Designing a minibinder for a bacterial nitroreductase

The target is a bacterial nitroreductase, or possibly one domain of it, with this sequence: MAATYRLSATRRLLNRLLRALLRLGLGPPRTWLLTVRGRTSGRAYSTPVELVEDAGRRWLVAPYGDVAWVKNARAAGRVTLARGRRVERVALAEVGPEESAPVLRRYVTEVPITRPYFDAGPASDLAAFRAEAHRHPVFRVVGSAP

The starting design is a helical minibinder of 78 residues: GEEEELSEEEEEELEEMFDEIMNYLQFLIIFAEDLKEKLEKAIEENGDDPIARIALRFVKRFLKILKRLYFAVLRFSQ

The target's site includes a basic patch (Arg11, Arg39, Arg43, Lys71), a nonpolar stretch (Leu14, Leu18, Leu21, Pro28, Pro48) and a surface around Tyr64 and Ile113. Every structure, gain, loss and tie here is a computational estimate, not a measurement. Each round mutates the best design so far; mutated residues are the binder's, and the partners they touch are the target's.

Round 1. How is Glu13→Arg + Glu15→Met + Asn23→Arg predicted to fare against the starting design? Glu13 forms salt bridges with Arg11 and Arg43, Glu15 with Arg39 and Lys71, and Asn23 hydrogen-bonds to Thr47.

Result: It fares far worse. Arg23 bonds to the backbone of Pro48, but the salt bridges vanish and Arg13 faces target arginines, which probably repel it.

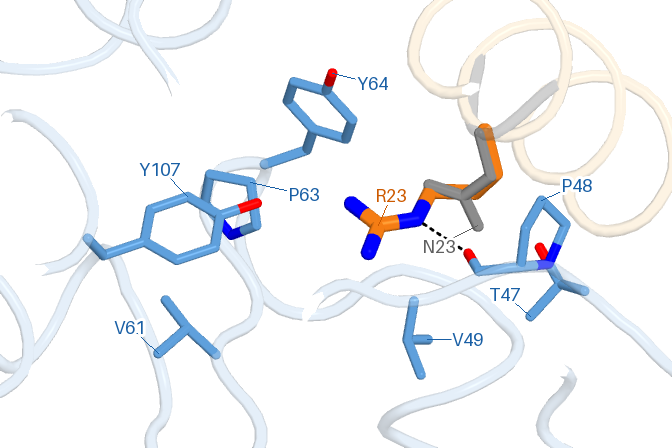
Asn23→Arg near target Thr47, Pro48 and Tyr64, with the old side chain gray, the new one orange and target residues blue. In every panel, a dashed line is a polar contact in that particular model; the text counts only contacts that most of the models share.

Round 2. Does predicted binding rise after Glu16→Arg + Asn23→Tyr + Tyr24→Phe + Phe27→Arg? Glu16, Asn23 and Tyr24 hydrogen-bond to Asn72, Thr47 and Asn15 respectively, while Phe27 lies against Leu18 and Leu21.

Result: No, it falls sharply. Tyr23 finds Trp69, but the original bonds go. Arg16 beside target Arg11, and Arg27 among leucines, both look like misplaced charges.

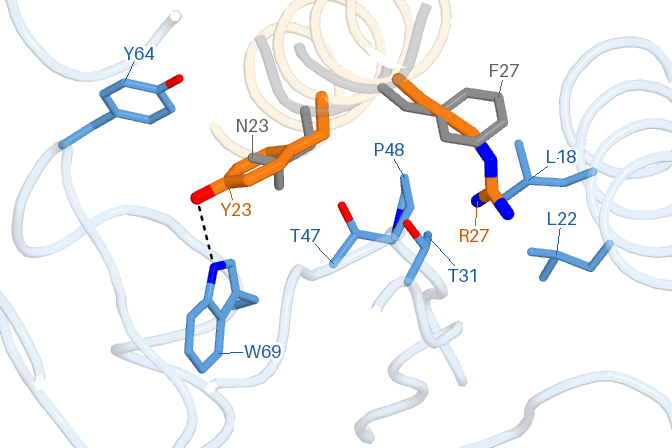
Phe27→Arg + Asn23→Tyr near target Leu18, Pro48 and Trp69.

Round 3. What should Glu13→Arg + Glu15→Gln + Phe31→Trp + Tyr70→Trp do to target engagement? The glutamates pair with the basic patch, Phe31 covers Gly27 and Pro28, and Tyr70 hydrogen-bonds to Tyr64 and the Ile113 backbone.

Result: Weaker engagement is predicted. The tryptophans keep their neighbors and Gln15 bonds to Arg39, so the cost may lie in lost salt bridges and Arg13 approaching Arg43.

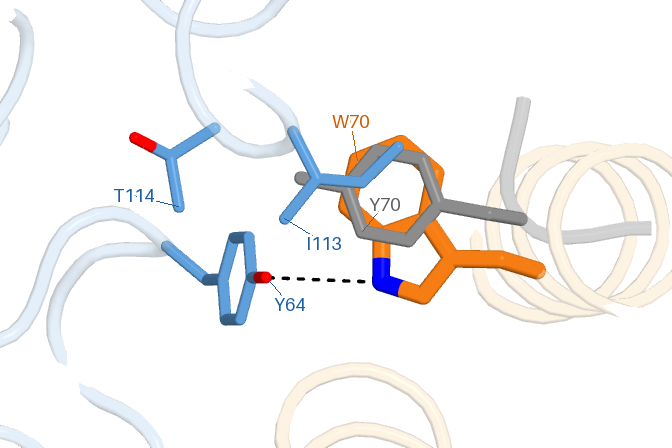
Tyr70→Trp near target Tyr64, Ile113 and Thr114.

Round 4. Is Glu8→Gln + Glu12→Met + Gln26→Tyr + Ile29→Met predicted to bind better, worse or the same? Glu8 grazes Thr40, Glu12 hydrogen-bonds to the Arg39–Ser41 loop and Tyr45, Gln26 bonds to Tyr64 and Tyr107, and Ile29 meets Ile113.

Result: Far worse. The binder cannot be placed reliably, so there are no contacts to explain the drop.

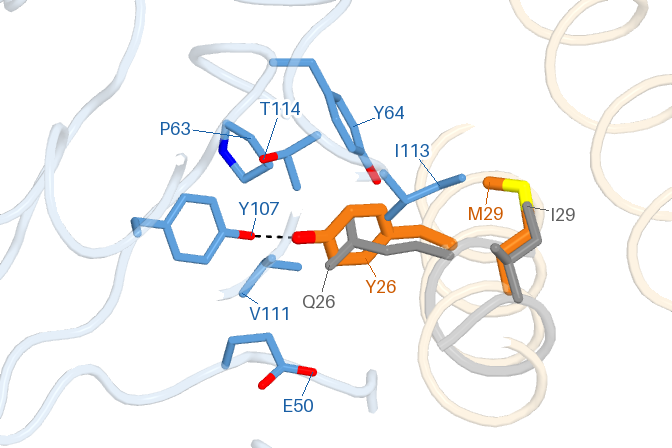
Gln26→Tyr + Ile29→Met with target Tyr64, Tyr107 and Ile113.

Round 5. Would Glu8→Asp + Ile29→Leu + Tyr70→Phe loosen the modelled grip? Glu8 brushes Thr40, Ile29 rests on Ile113, and Tyr70 bonds to Tyr64 and Ile113.

Result: Yes, it would loosen. Asp8 and Leu29 behave as their predecessors do, while Phe70 keeps only its packing against Tyr64. The missing hydroxyl is a plausible cause.

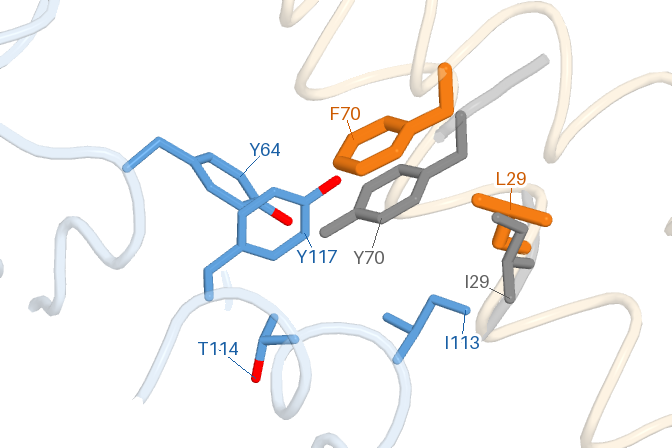
Tyr70→Phe + Ile29→Leu near target Tyr64, Ile113 and Tyr117.

Round 6. How does Glu12→Ala + Met17→Asp + Lys38→Ser compare, in prediction, with the best design so far? Glu12 holds the Arg39–Ser41 loop, Met17 touches Leu7, and Lys38 has no lasting partner.

Result: It fares worse. Asp17 trades Leu7 for a salt bridge with Arg11, and Ala12 merely rests on Thr40. The new bridge apparently cannot repay the lost contacts.

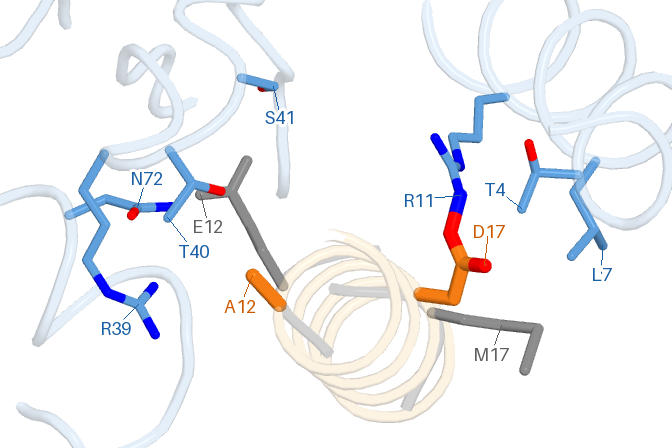
Glu12→Ala + Met17→Asp near target Leu7, Arg11 and Thr40.

Round 7. Does computed binding rise after Glu13→Gln + Tyr24→Phe + Phe71→Leu? Glu13 pairs with Arg11 and Arg43, Tyr24 bonds to Asn15, and Phe71 covers Ile113 and Pro116.

Result: No, it falls. Gln13 only skims Arg43, Phe24 shifts to Leu18, and Leu71 retains just Pro116. Lost polar bonds and thinner packing may both contribute.

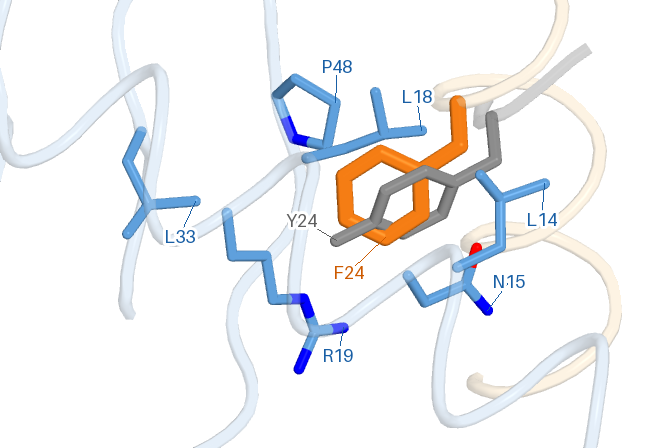
Tyr24→Phe near target Asn15, Leu18 and Pro48.

Round 8. What is the expected consequence of Glu12→Leu + Glu15→Tyr + Tyr24→Phe? Glu12 bonds to the Arg39–Ser41 loop, Glu15 pairs with Arg39 and Lys71, and Tyr24 bonds to Asn15.

Result: Much weaker predicted engagement. Leu12 touches Thr40, Phe24 touches Leu14, and Tyr15 finds no stable partner. This packing seems a poor substitute for the polar bonds.

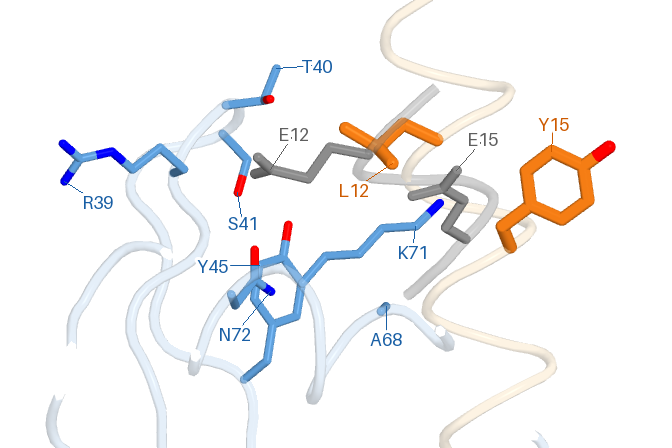
Glu12→Leu + Glu15→Tyr near target Arg39, Thr40 and Lys71.

Round 9. Is modelled binding better, worse or the same with Glu12→Leu + Glu15→Asp + Lys67→Leu? Both glutamates engage the region around Arg39, and Lys67 leans on Ile113.

Result: Worse. Asp15 still pairs with Lys71 but lets go of Arg39, Leu12 cannot hydrogen-bond to the loop, and Leu67 scarcely reaches Ile113. These losses probably add up.

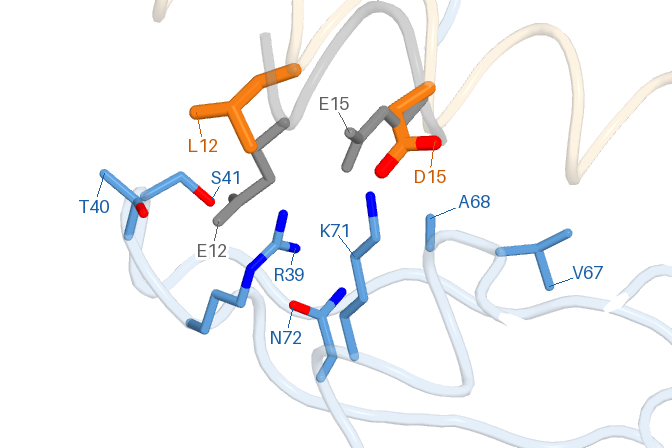
Glu12→Leu + Glu15→Asp near target Arg39, Ala68 and Lys71.

Round 10. Would Glu15→Lys + Glu16→Gln + Met17→Tyr + Ile30→Val be expected to lose grip? Glu15 pairs with Arg39 and Lys71, Glu16 bonds to Asn72, Met17 meets Leu7, and Ile30 touches Pro28, Glu50 and Val111.

Result: Yes, the predicted grip loosens. Gln16 loses its bond, Tyr17 keeps Leu7 and Val30 keeps only Pro28. Lys15 forfeits the salt bridges, making charge reversal a likely contributor.

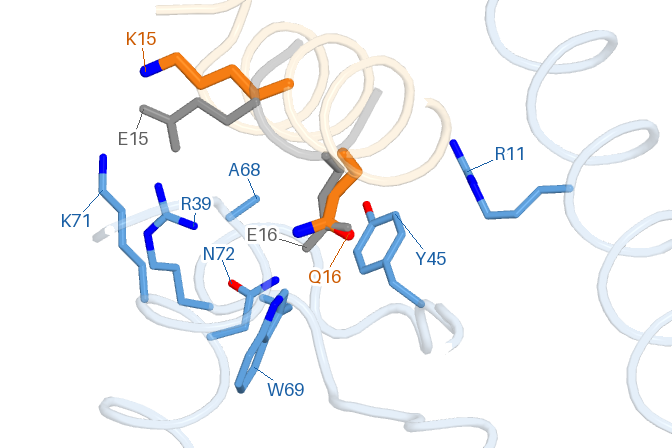
Glu16→Gln + Glu15→Lys near target Arg39, Lys71 and Asn72.

Round 11. How is Glu8→Leu + Glu9→Gln + Glu12→Asp + Glu20→Leu predicted to fare? Glu8 grazes Thr40, Glu9 pairs with Arg43, Glu12 holds the Arg39–Ser41 loop, and Glu20 pairs with Arg11.

Result: About equally, so the starting design stays. Leu8, Gln9 and Asp12 largely disengage, while Leu20 still lies along Arg11. New contacts, from binder Phe18 to Val67 and binder Asp19 to Tyr45 and Trp69, may compensate.

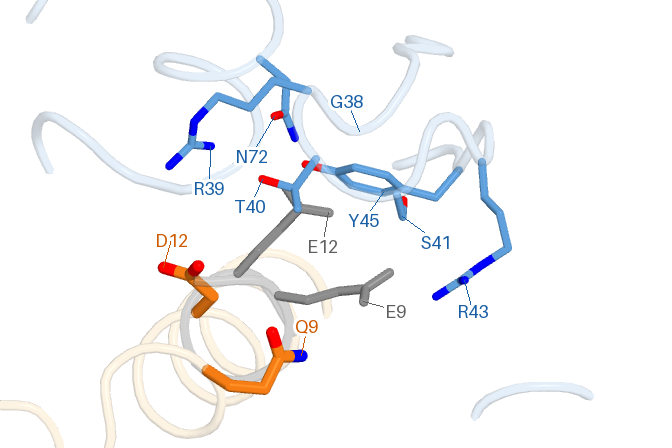
Glu12→Asp + Glu9→Gln near target Arg39, Ser41 and Arg43.

Round 12. Does predicted binding rise after Glu20→Met + Ile30→Val + Asp34→His + Ile54→Thr? Glu20 pairs with Arg11, Ile30 touches Pro28, Glu50 and Val111, and Asp34 and Ile54 lack regular partners.

Result: Yes, it rises, and all four mutations carry forward. Met20 spans Arg11 and Leu14, Val30 keeps Pro28 and Glu50, His34 reaches Pro28, and Thr54 stays off the interface. Binder Tyr24 and Phe31 gain Leu14 and Leu21 respectively. Broader coverage of the nonpolar stretch probably outweighs the lost salt bridge.

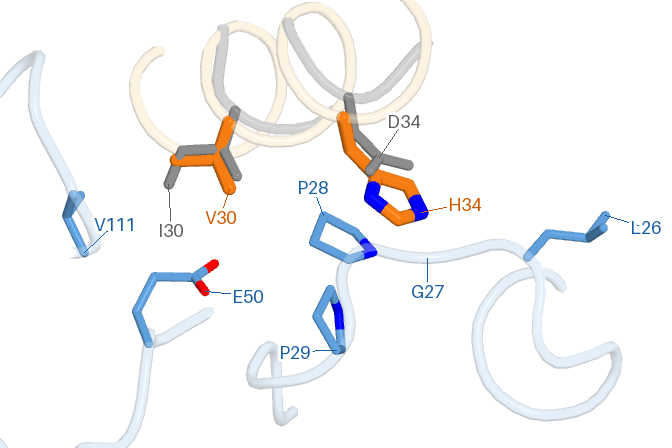
Ile30→Val + Asp34→His near target Pro28, Glu50 and Val111.

Round 13. What should Glu13→Ile + Met20→Asp + Phe27→Trp + Tyr70→Thr do to engagement? Glu13 pairs with Arg11 and Arg43, Met20 spans Arg11 and Leu14, Phe27 nestles in the nonpolar stretch, and Tyr70 bonds to Tyr64.

Result: Far weaker engagement is predicted. Asp20 pairs with Arg11 but leaves Leu14, Ile13 loses the salt bridges, Trp27 loses Pro28 and Thr31, and Thr70 disengages. The damage is probably shared.

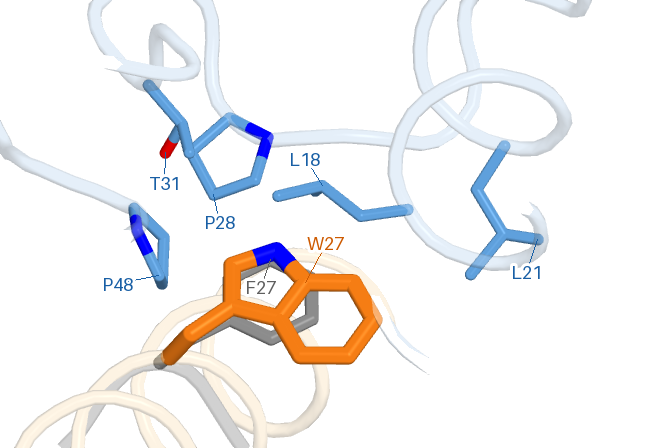
Phe27→Trp near target Leu18, Leu21 and Pro48.

Round 14. Is Glu9→Leu + Tyr70→Arg + Gln78→Ile computed to bind better, worse or the same? Glu9 pairs with Arg43, Tyr70 sits against Tyr64 and Ile113, and Gln78 has no settled contact.

Result: Far worse. Leu9 stays on Thr40 and Ser41 without the salt bridge, and binder Phe71 loses Ile113. Yet Arg70 keeps its partners and adds Tyr117, so the contacts hardly explain so large a drop.

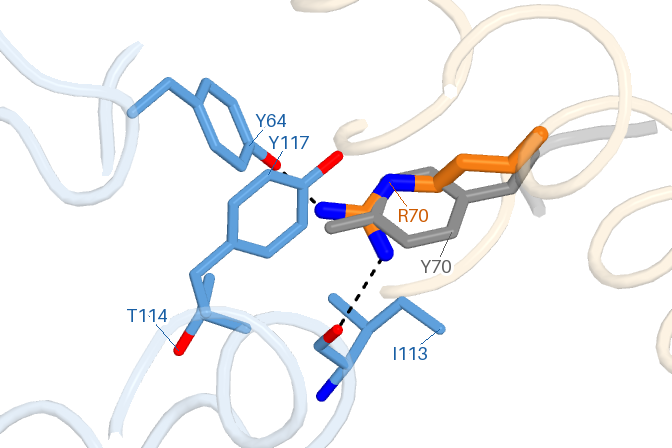
Tyr70→Arg near target Tyr64, Ile113 and Tyr117.

Round 15. Would Tyr24→Phe + Val30→Lys + Tyr70→Thr loosen the predicted grip? Tyr24 bonds to Leu14 and Asn15, Val30 touches Pro28 and Glu50, and Tyr70 bonds to Tyr64.

Result: Yes, greatly. Phe24 has no consistent contact, Lys30 only skims the Pro28 region and Ile113, and Thr70 just brushes Tyr117. Separate anchors appear to fail together.

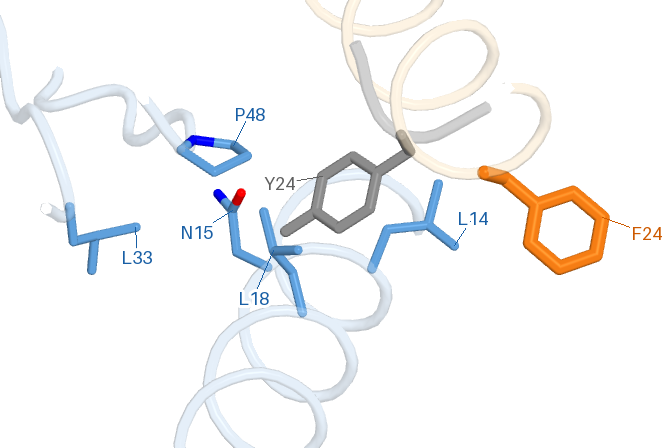
Tyr24→Phe near target Leu14, Asn15 and Leu18.

Round 16. How does Met17→Ile + Tyr70→Leu + Phe71→Tyr fare in prediction? Met17 meets Leu7, Tyr70 engages Tyr64 and Ile113, and Phe71 covers Ile113 and Pro116.

Result: It fares worse. Ile17 keeps Leu7 and Tyr71 adds Tyr117, but Leu70 retains only Ile113. Losing the bond and ring packing with target Tyr64 is the likeliest cost.

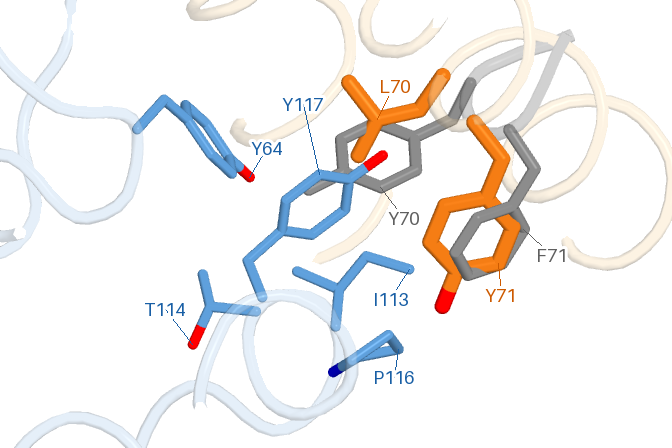
Tyr70→Leu + Phe71→Tyr near target Tyr64, Ile113 and Pro116.

Round 17. Does modelled binding rise after Glu16→Ala + Ile29→Val + Lys38→Arg? Glu16 touches Tyr45 and Ala68 and bonds to Asn72, Ile29 meets Ile113, and Lys38 has no lasting partner.

Result: Yes, it rises, and all three mutations are kept. Ala16 retains Tyr45, Val29 retains Ile113, and Arg38 grazes Gly25. The contacts do not explain the gain, though alanine may stabilize the binder's helix.

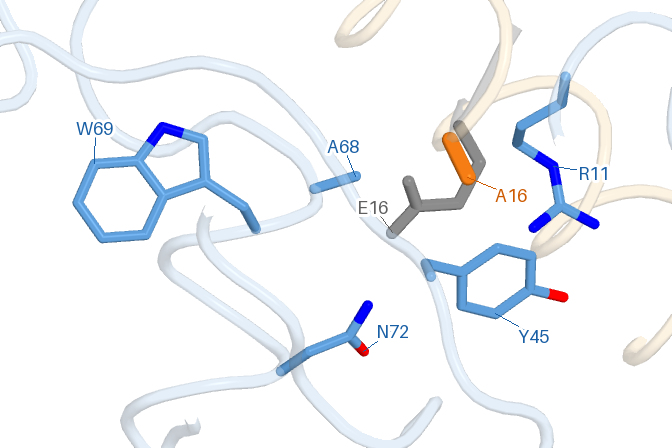
Glu16→Ala near target Tyr45, Ala68 and Asn72.

The best design overall carries Glu16→Ala + Glu20→Met + Ile29→Val + Ile30→Val + Asp34→His + Lys38→Arg + Ile54→Thr: GEEEELSEEEEEELEAMFDMIMNYLQFLVVFAEHLKERLEKAIEENGDDPIARTALRFVKRFLKILKRLYFAVLRFSQ

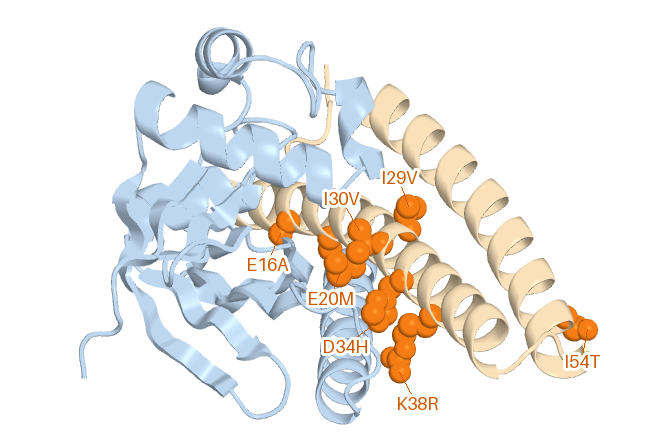
The whole final complex, with the target pale blue, the binder pale orange and side chains that differ from the start as orange spheres.

What does this target want from a binder? Because mutations come in groups, single-position preferences are inferences. At the basic patch, the predictions favor glutamates at binder positions 13 and 15 for salt bridges, and at 12 for hydrogen bonds to the loop, although one variant loses those bonds at no net cost. Acid is not needed everywhere: the best design has a small Ala16 and a nonpolar Met20.

Across the nonpolar stretch, the predictions favor packing by binder Phe27, Val30, Phe31 and His34, with Asn23 and Gln26 supplying hydrogen bonds nearby. They also favor tyrosines at binder positions 24 and 70, each combining a ring with a hydrogen bond, and Phe71 against target Ile113 and Pro116. They argue against positive charge at binder positions 13, 15 and 16, charged residues at 27 or 30, and replacing either tyrosine.